User: The target is a DUF3849 domain-containing protein, and its site mixes aromatic and aliphatic side chains with charged ones. How can a minibinder cover the oily parts while leaving the polar groups with partners?

Target sequence: MATYYPINENLARASHDMRSMSTYPDGYATREYRASVDKAAALVEEKKQKVSPYYHEKLDALLDSYARRLAQWTDDHNRNGASCPSVLVCGAGNFPVRKKQKQNAREDTLWHEYEEIEAILTKIKAVGTGPVDLADPHARELLTDQLNKEQDLLEYCKGANAYYRKHKTLRGYSNMSDAAADALTSPDAFSMSLYRKPYGDFELTSIRGKIKRIQTRLDELDKAQASAASGPVEDQHDGYTYRENNEIMRVQFIFPGKPDDETRAMLKENGFRWAPSQGAWQRQLTANAKYAAHRVMEFLDGNENE

Starting binder: GELTPAEQYVQGMAEINILSAQVAREYHAAMRRGDYDAADRAMRRLAAAMIRLMGGDLESYLKLIREYLALV

Computed backbone of the complex, before any changes:
């Protein structure tokens, strides 16, 4: 359940009165805040129904972070709104131009912060949709769950093909609906047309590929956990720093300033993304990431010699 | 009640097979009238649905879809 944080209604009223001659409705800022938190809580509850229970603690933490930061932002925003009256309230002859300039500058910062807070909702929606974060305290359980589900899916599809070969129908196979059974065995069906079976070779190969990738991820988790005892790896190069950050399970490139367009394109091409909180271009610490990082280092070191 | 991931995949493949038949009709009708842009859009609609369900790359699915359309 969401925890509501207090909203300063006196600041909200003061901010309203600086911009409007109308009466501030009692409790308005608190109601709007709680409505936003309630929407976020509904997203978390919906998400909990679709993802592994091992994600529930993470979802609860994201919801609490949203509720806490939005409350703080609301008070900060209202404090800024109370700092300078509008022309409608004070009249043109009394308008404090220097205060307005300070207020506008602070407002820009506040809306940047708001975007970060709203991005938490995007993180909630993304839980369970991408690769498992190897720094997640439940990474092994999550990967094992995914592996078991993919193995079960593979056996289900193979079983369906065997059942069809024997019975020339999928009606009655496992828990499959008659509608799905008929659609999968239609002579115009994609896999039936190409492979003469309900689940074609590309489907089975796709599932086997996912199984292999998950097994590789479990191996990477083992290796990363073994290497964590040695602390972060950091190599200084001319013009950048390469780091393997075991605390957050990231491969990082750190530059003294904004890298040029060509360098940013090379980083993006190799799967690195800008992480403002880290001051680094990074991706998950995996064997593939280290290979990609070596390609980036070859590019960066090669350009240095030219 | 709720569908397991395996059941969701089965339902998604059934929907892909229904979409494939629709795409085949749209593709062949577009080809008969010389509307090659419409034919391309039909193929890409099916490829996008397959990528969403199974992942993979666009060109690999377009190759399979062209093979399929030649058979139906």
């Amino acid at each position: 359940m969401a925890t509501y944080y207090p909203i300063n209604e006196n600041l909200a009223r003061a901010s309203h009165d600086m911009r409007s001659m109308s009466t501030y409705p009692d409790g308005y800022a608190t109601r709007e805040y709680r409505a936003s938190v309630d929407k976020a809580a509904a997203l978390v509850e919906e998400k909990k129904q679709k993802v592994s229970p091992y994600y529930h603690e993470k979802l609860d933490a994201l919801l609490d972070s949203y509720a806490r930061r939005l409350a703080q932002w609301t008070d900060d925003h209202n404090r800024n709104g109370a700092s300078c009256p509008s022309v409608l309230v004070c009249g043109a002859g009394n308008f404090p131009v220097r205060k307005k300039q300070k207020q506008n500058a602070r407002e820009d910062t506040l809306w940047h912060e708001y975007e970060e807070i709203e991005a938490i909702l995007t993180k909630i929606k993304a839980v369970g949709t991408g690769p498992v974060d190897l720094a997640d305290p439940h990474a092994r359980e999550l990967l094992t769950d995914q592996l078991n589900k993919e193995q079960d899916l593979l056996e289900y599809c193979k079983g369906a093909n065997a059942y069809y070969r024997k019975h020339k129908t999928l009606r009655g196979y496992s828990n499959m609906s008659d509608a799905a059974a008929d659609a999968l065995t239609s002579p115009d069906a994609f896999s039936m047309s190409l492979y003469r079976k309900p689940y074609g070779d590309f489907e089975l190969t796709s599932i086997r590929g996912k199984i292999k990738r998950i097994q590789t991820r479990l191996d990477e988790l083992d290796k990363a956990q073994a290497s964590a005892a040695s602390g972060p790896v950091e190599d200084q190069h001319d013009g950048y720093t390469y780091r393997e950050n075991n605390e957050i399970m990231r491969v990082q490139f750190i530059f003294p300033g904004k890298p040029d367009d060509e360098t940013r394109a090379m980083l993006k091409e190799n799967g690195f993304r800008w992480a403002p909180s880290q001051g680094a271009w990074q991706r998950q610490l995996t064997a593939n990431a280290k290979y990609a990082a070596h390609r980036v280092m070859e590019f960066l070191d090669g350009n240095e010699n030219e | 009640g709720e569908l397991t991931p395996a059941e969701q995949y089965v339902q998604g493949m059934a929907e892909i097979n229904i979409l494939s038949a629709q795409v085949a009709r749209e593709y062949h009708a577009a080809m008969r009238r010389g509307d090659y842009d419409a034919a391309d859009r039909a193929m890409r609609r099916l490829a996008a649905a397959m990528i969403r369900l199974m992942g993979g790359d666009l060109e690999s699915y377009l190759k399979l879809i062209r093979e399929y359309l030649a058979l139906v």

Advisor: The structures and binding outcomes discussed here all come from computational prediction, not measurement. This 72-residue binder lays its first helix along the target's L153, Y156, M176 and Y199, with hydrogen bonds to N175 and the backbone of F190. Its second and third helices meet the target's F190 and F202, and the third also reaches L194.

User: What does the binder mutation Y68->I do?

Advisor: Y68, in helix 3, rests against the target's F190, S193 and L194 and hydrogen-bonds to the backbone of D188. With isoleucine, predicted affinity is far lower, and the binder cannot be placed reliably. Losing both the broad ring and its hydroxyl is the likely cause, so tyrosine stays.

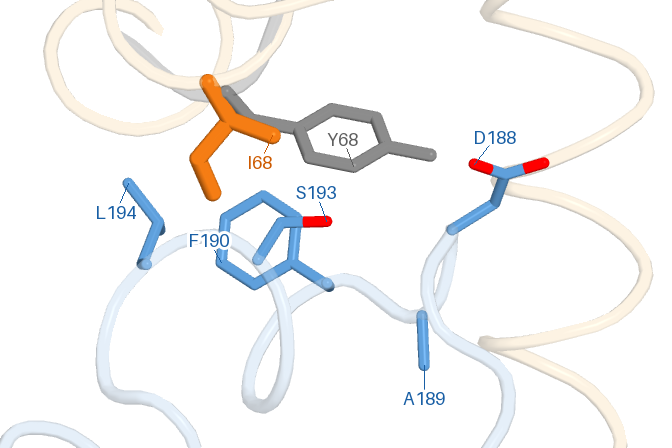
Y68->I is overlaid on the earlier pose near target D188, F190 and L194, with the old side chain gray, the new one orange and target residues blue. Here and below, any dashes link polar atoms that lie close in one sampled model; a bond that most other predictions lack is treated as absent in the text.

User: And M50->V?

Advisor: M50, in helix 2, touches the target's F190. The modelled interaction gets weaker, with no dependable bound arrangement. Valine is hydrophobic too, but is probably too short to reach the ring as methionine does.

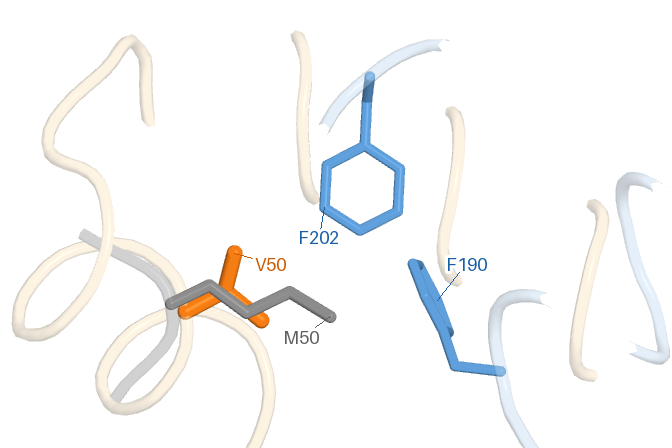
M50->V is shown with target F190 and F202.

User: What about A14->R?

Advisor: A14, in helix 1, sits against the target's A180. Arginine gives lower predicted affinity and leaves the binder's position uncertain. A spot where alanine meets alanine may have little room for a long, charged side chain.

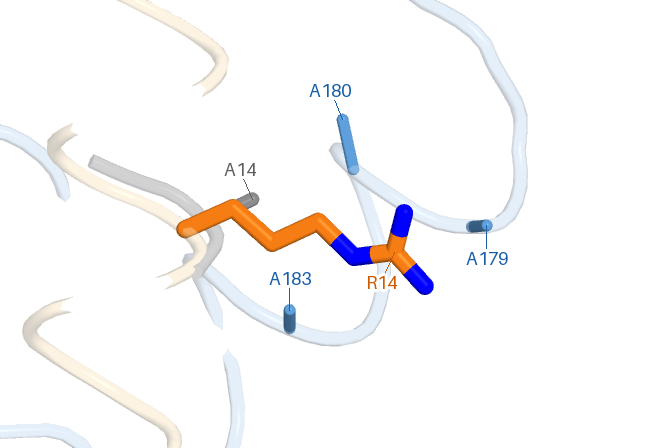
A14->R appears beside target A179, A180 and A183.

User: How does I65->K fare?

Advisor: I65, in helix 3, contacts the target's F190. The modelled interaction becomes far weaker, and no trustworthy complex emerges. Lysine presumably brings a charge that is costly to bury where isoleucine offers a nonpolar surface.

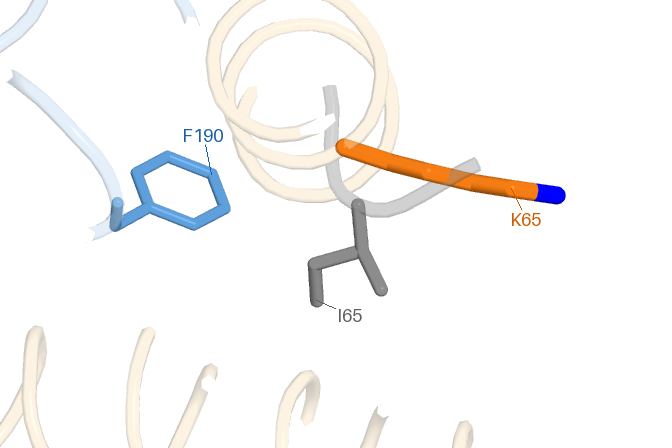
I65->K is overlaid on the earlier pose beside target F190.

User: What happens with L64->F?

Advisor: L64, also in helix 3, touches the target's F190 and F202. Predicted affinity is much lower, so the starting binder remains the best design so far. There is no reliable structure to inspect, but a larger, rigid ring may not fit the space that leucine fills.

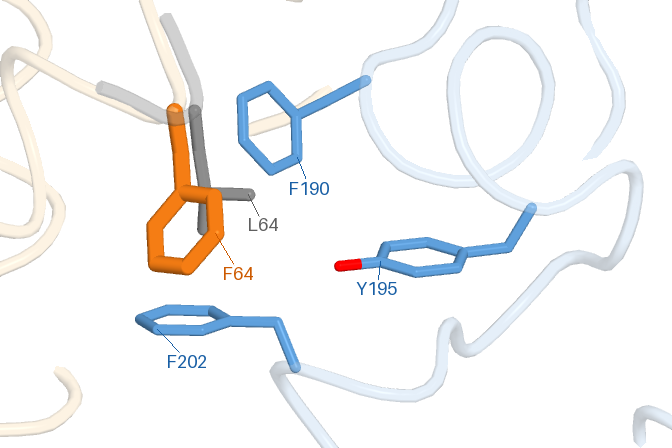
L64->F is drawn with target F190, Y195 and F202.

User: And A6->T?

Advisor: A6, in helix 1, only grazes the target's L153. The modelled interaction gets far stronger, making this the best design so far. T6 lies against the target's L153 and Y156, suggesting that its modestly larger, branched side chain fills space that alanine leaves open. The mutation is carried forward.

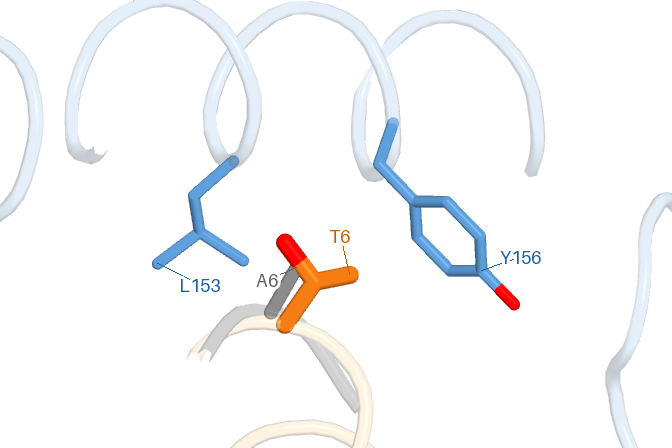
A6->T is shown beside target L153 and Y156.

User: What does N17->A do in that design?

Advisor: N17, in helix 1, touches the target's A189 and hydrogen-bonds to the backbone of F190. Predicted affinity is about the same, and asparagine stays. A17 meets the target's A183 and L184 instead. Binder S20 picks up a hydrogen bond to the target's F190 backbone, and binder M54 reaches target E203, while binder T6 and V72 lose target L153 and D188, respectively. These gains and losses may roughly cancel.

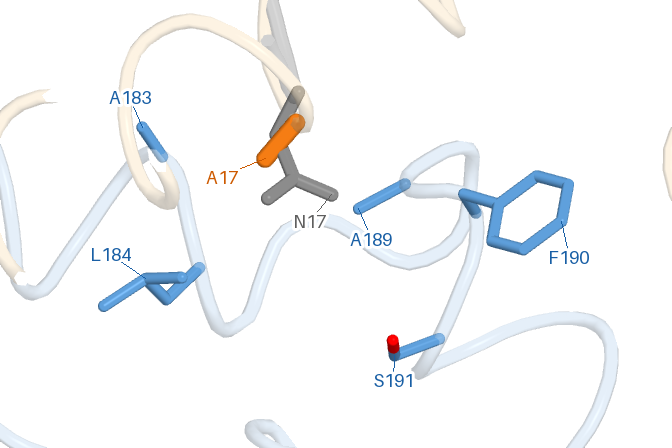
N17->A appears with target A183, L184, A189 and F190.

User: What about E67->G?

Advisor: E67, in helix 3, has only a glancing contact with the target's L194. The modelled interaction weakens, so glutamate is kept. G67 is just as marginal there, while binder T6 loses target L153. The local contacts do not explain the result, though glycine's flexibility could destabilize the helix.

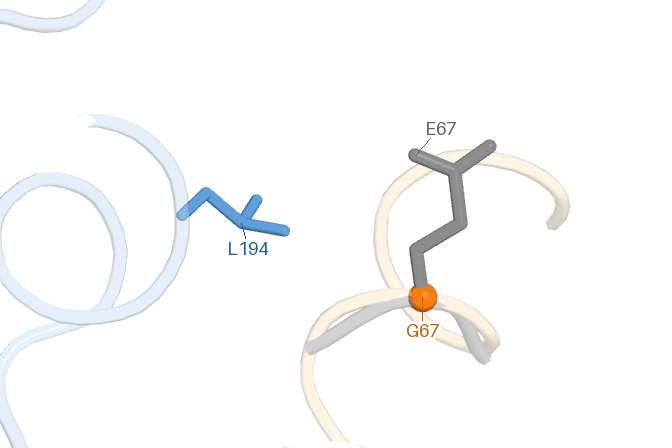
E67->G is drawn near target L194.

User: How does S20->W turn out?

Advisor: In the best design so far, S20 in helix 1 just brushes the target's F190. Tryptophan makes predicted affinity far lower and is not kept. No convincing bound structure results, perhaps because so large a ring crowds the space that the target's F190 occupies.

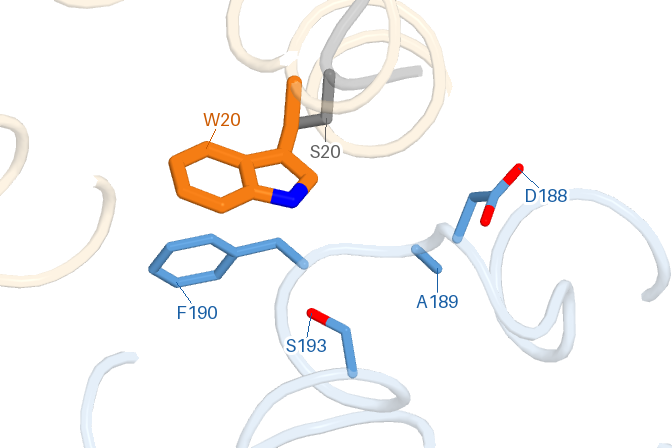
S20->W is shown with target D188, A189, F190 and S193.

User: And V10->M?

Advisor: V10, in helix 1, lies against the target's Y156 and M176. This trial gives a weaker modelled interaction, so valine remains. M10 keeps target Y156 but trades M176 for L153, C157 and Y199. Meanwhile, binder P5, Y9 and L64 lose target K149, Y199 and F190, respectively. The longer side chain seems to gain its contacts at the expense of others in this design.

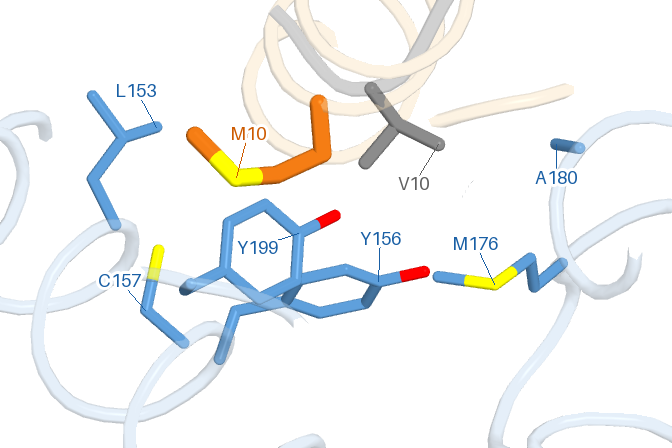
V10->M appears among target L153, Y156, C157, M176 and Y199.

User: What happens with L46->Y?

Advisor: L46, in helix 2, contacts the target's F190. Predicted affinity is far lower, and leucine stays. Y46 still touches that ring, but binder L64 and I65 no longer do. Binder E7 and M54 gain contacts with target N175 and E203, respectively, apparently without compensating. The bulkier tyrosine probably disturbs the fit of helix 3 around the target's F190.

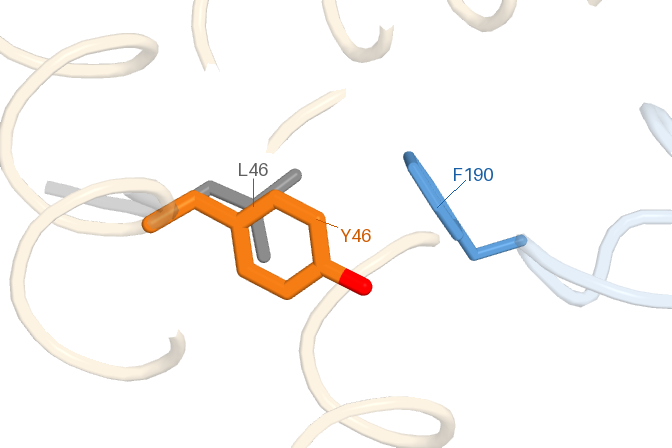
L46->Y is drawn beside target F190.

User: What about P5->H?

Advisor: P5, near the start of helix 1, touches the target's K149. Predicted affinity is higher, so P5->H/A6->T becomes the best design so far. H5 keeps that contact, adds the target's E150 and L153, and hydrogen-bonds to E150. A ring carrying a hydrogen-bond donor likely suits this patch, where charged and oily groups sit together.

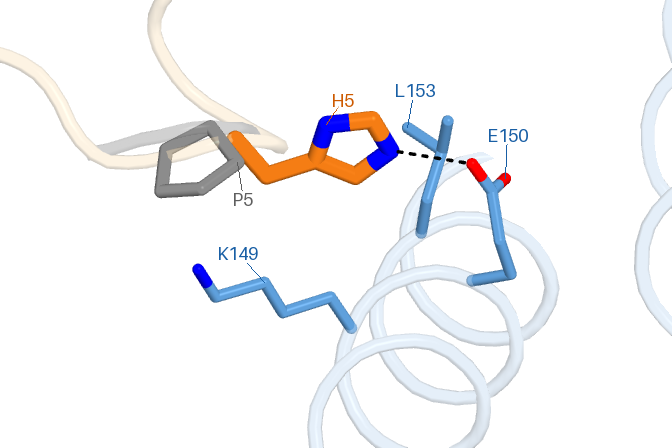
P5->H is shown with target K149, E150 and L153.

User: How does M13->S compare with that?

Advisor: M13, in helix 1, rests against the target's L184, Y199 and E203. The modelled interaction is essentially unchanged, and methionine is retained. S13 hydrogen-bonds to target Y199, binder S20 bonds to the target's F190 backbone, and binder M54 gains target E203, although binder L64 loses target F190. The new contacts may offset the lost hydrophobic surface.

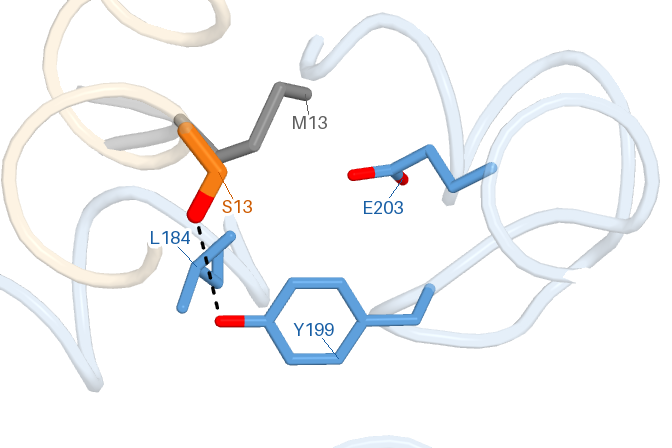
M13->S appears beside target L184, Y199 and E203.

User: And H5->Y?

Advisor: H5 touches the target's K149, E150 and L153, with a hydrogen bond to E150. Predicted affinity holds about level, so histidine stays. Y5 reproduces those contacts, including the hydrogen bond, which suggests that either polar ring can do this job.

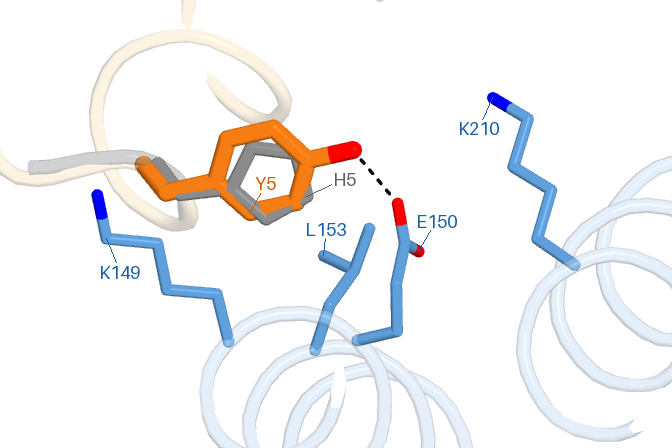
H5->Y is drawn with target K149, E150, L153 and K210.

User: What does V10->M do now that the binder has H5?

Advisor: V10 still lies against the target's Y156 and M176. The modelled interaction hardly changes, and valine is kept. Here M10 holds the same partners as valine, without the losses elsewhere seen when the binder has P5. Methionine's effect thus appears to depend on its surroundings, though it offers no advantage in either setting.

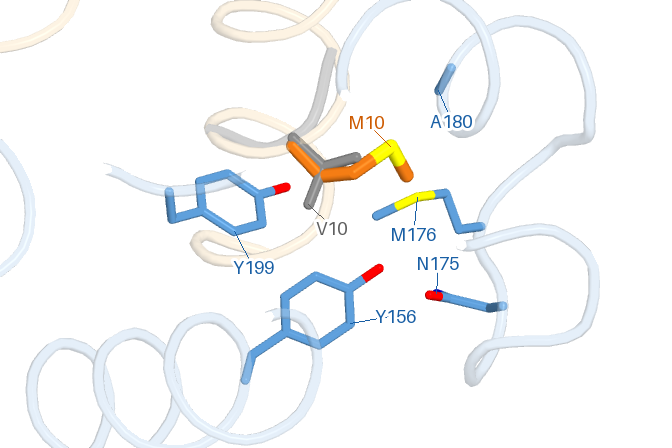
V10->M is shown among target Y156, N175, M176, A180 and Y199.

User: What about L53->F?

Advisor: L53, in helix 2, only skims the target's K210. Predicted affinity stays much the same, and leucine remains. F53 makes no consistent contact with the target, so this position probably contributes little to the interface.

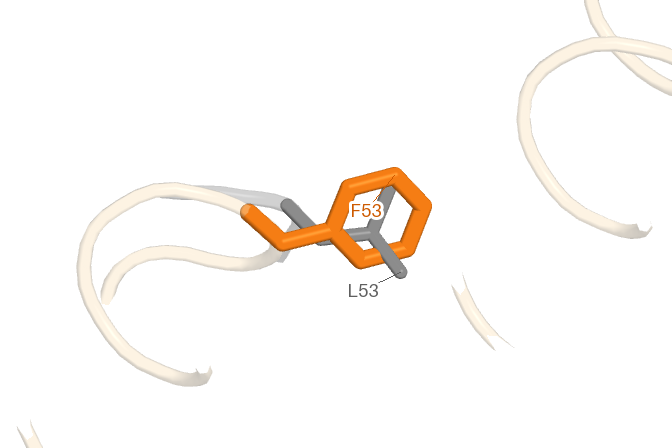
L53->F is shown with no target residue close enough to draw.

User: Which design ranks highest overall?

Advisor: It is the P5->H/A6->T variant, which has far higher predicted affinity than the start and a confidently modelled interface.

Its sequence is: GELTHTEQYVQGMAEINILSAQVAREYHAAMRRGDYDAADRAMRRLAAAMIRLMGGDLESYLKLIREYLALV

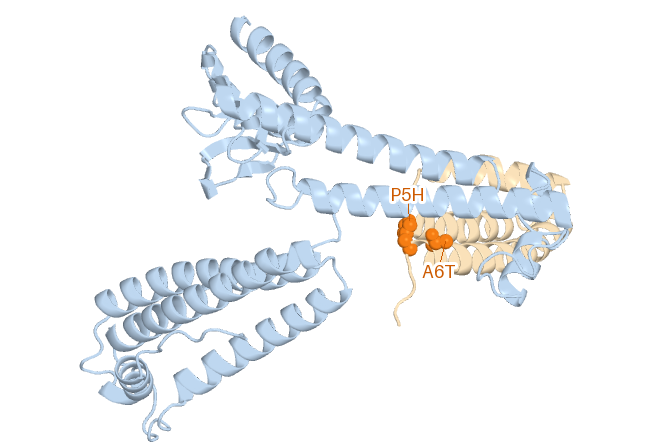
The whole complex shows the target in pale blue and the binder in pale orange, with the side chains from P5->H/A6->T as orange spheres.

User: So what does this target want from a binder?

Advisor: The predictions favor a close hydrophobic fit around the target's F190, built from binder L46, M50, L64, I65 and Y68, with that tyrosine also bonding to the target's backbone. Shape appears to matter as much as oiliness, since larger rings at binder positions 46 and 64 and shorter side chains at 50 and 68 all lower predicted affinity.

Along binder helix 1, they favor a hydrogen-bonding ring, histidine or tyrosine, at position 5 facing target E150, and a small branched threonine at 6 against target L153 and Y156. Valine suffices at binder position 10, while 13, 17 and 53 tolerate the replacements tried. The predictions argue against long charged side chains at binder positions 14 and 65, a bulky ring at 20, and glycine within the helix at 67.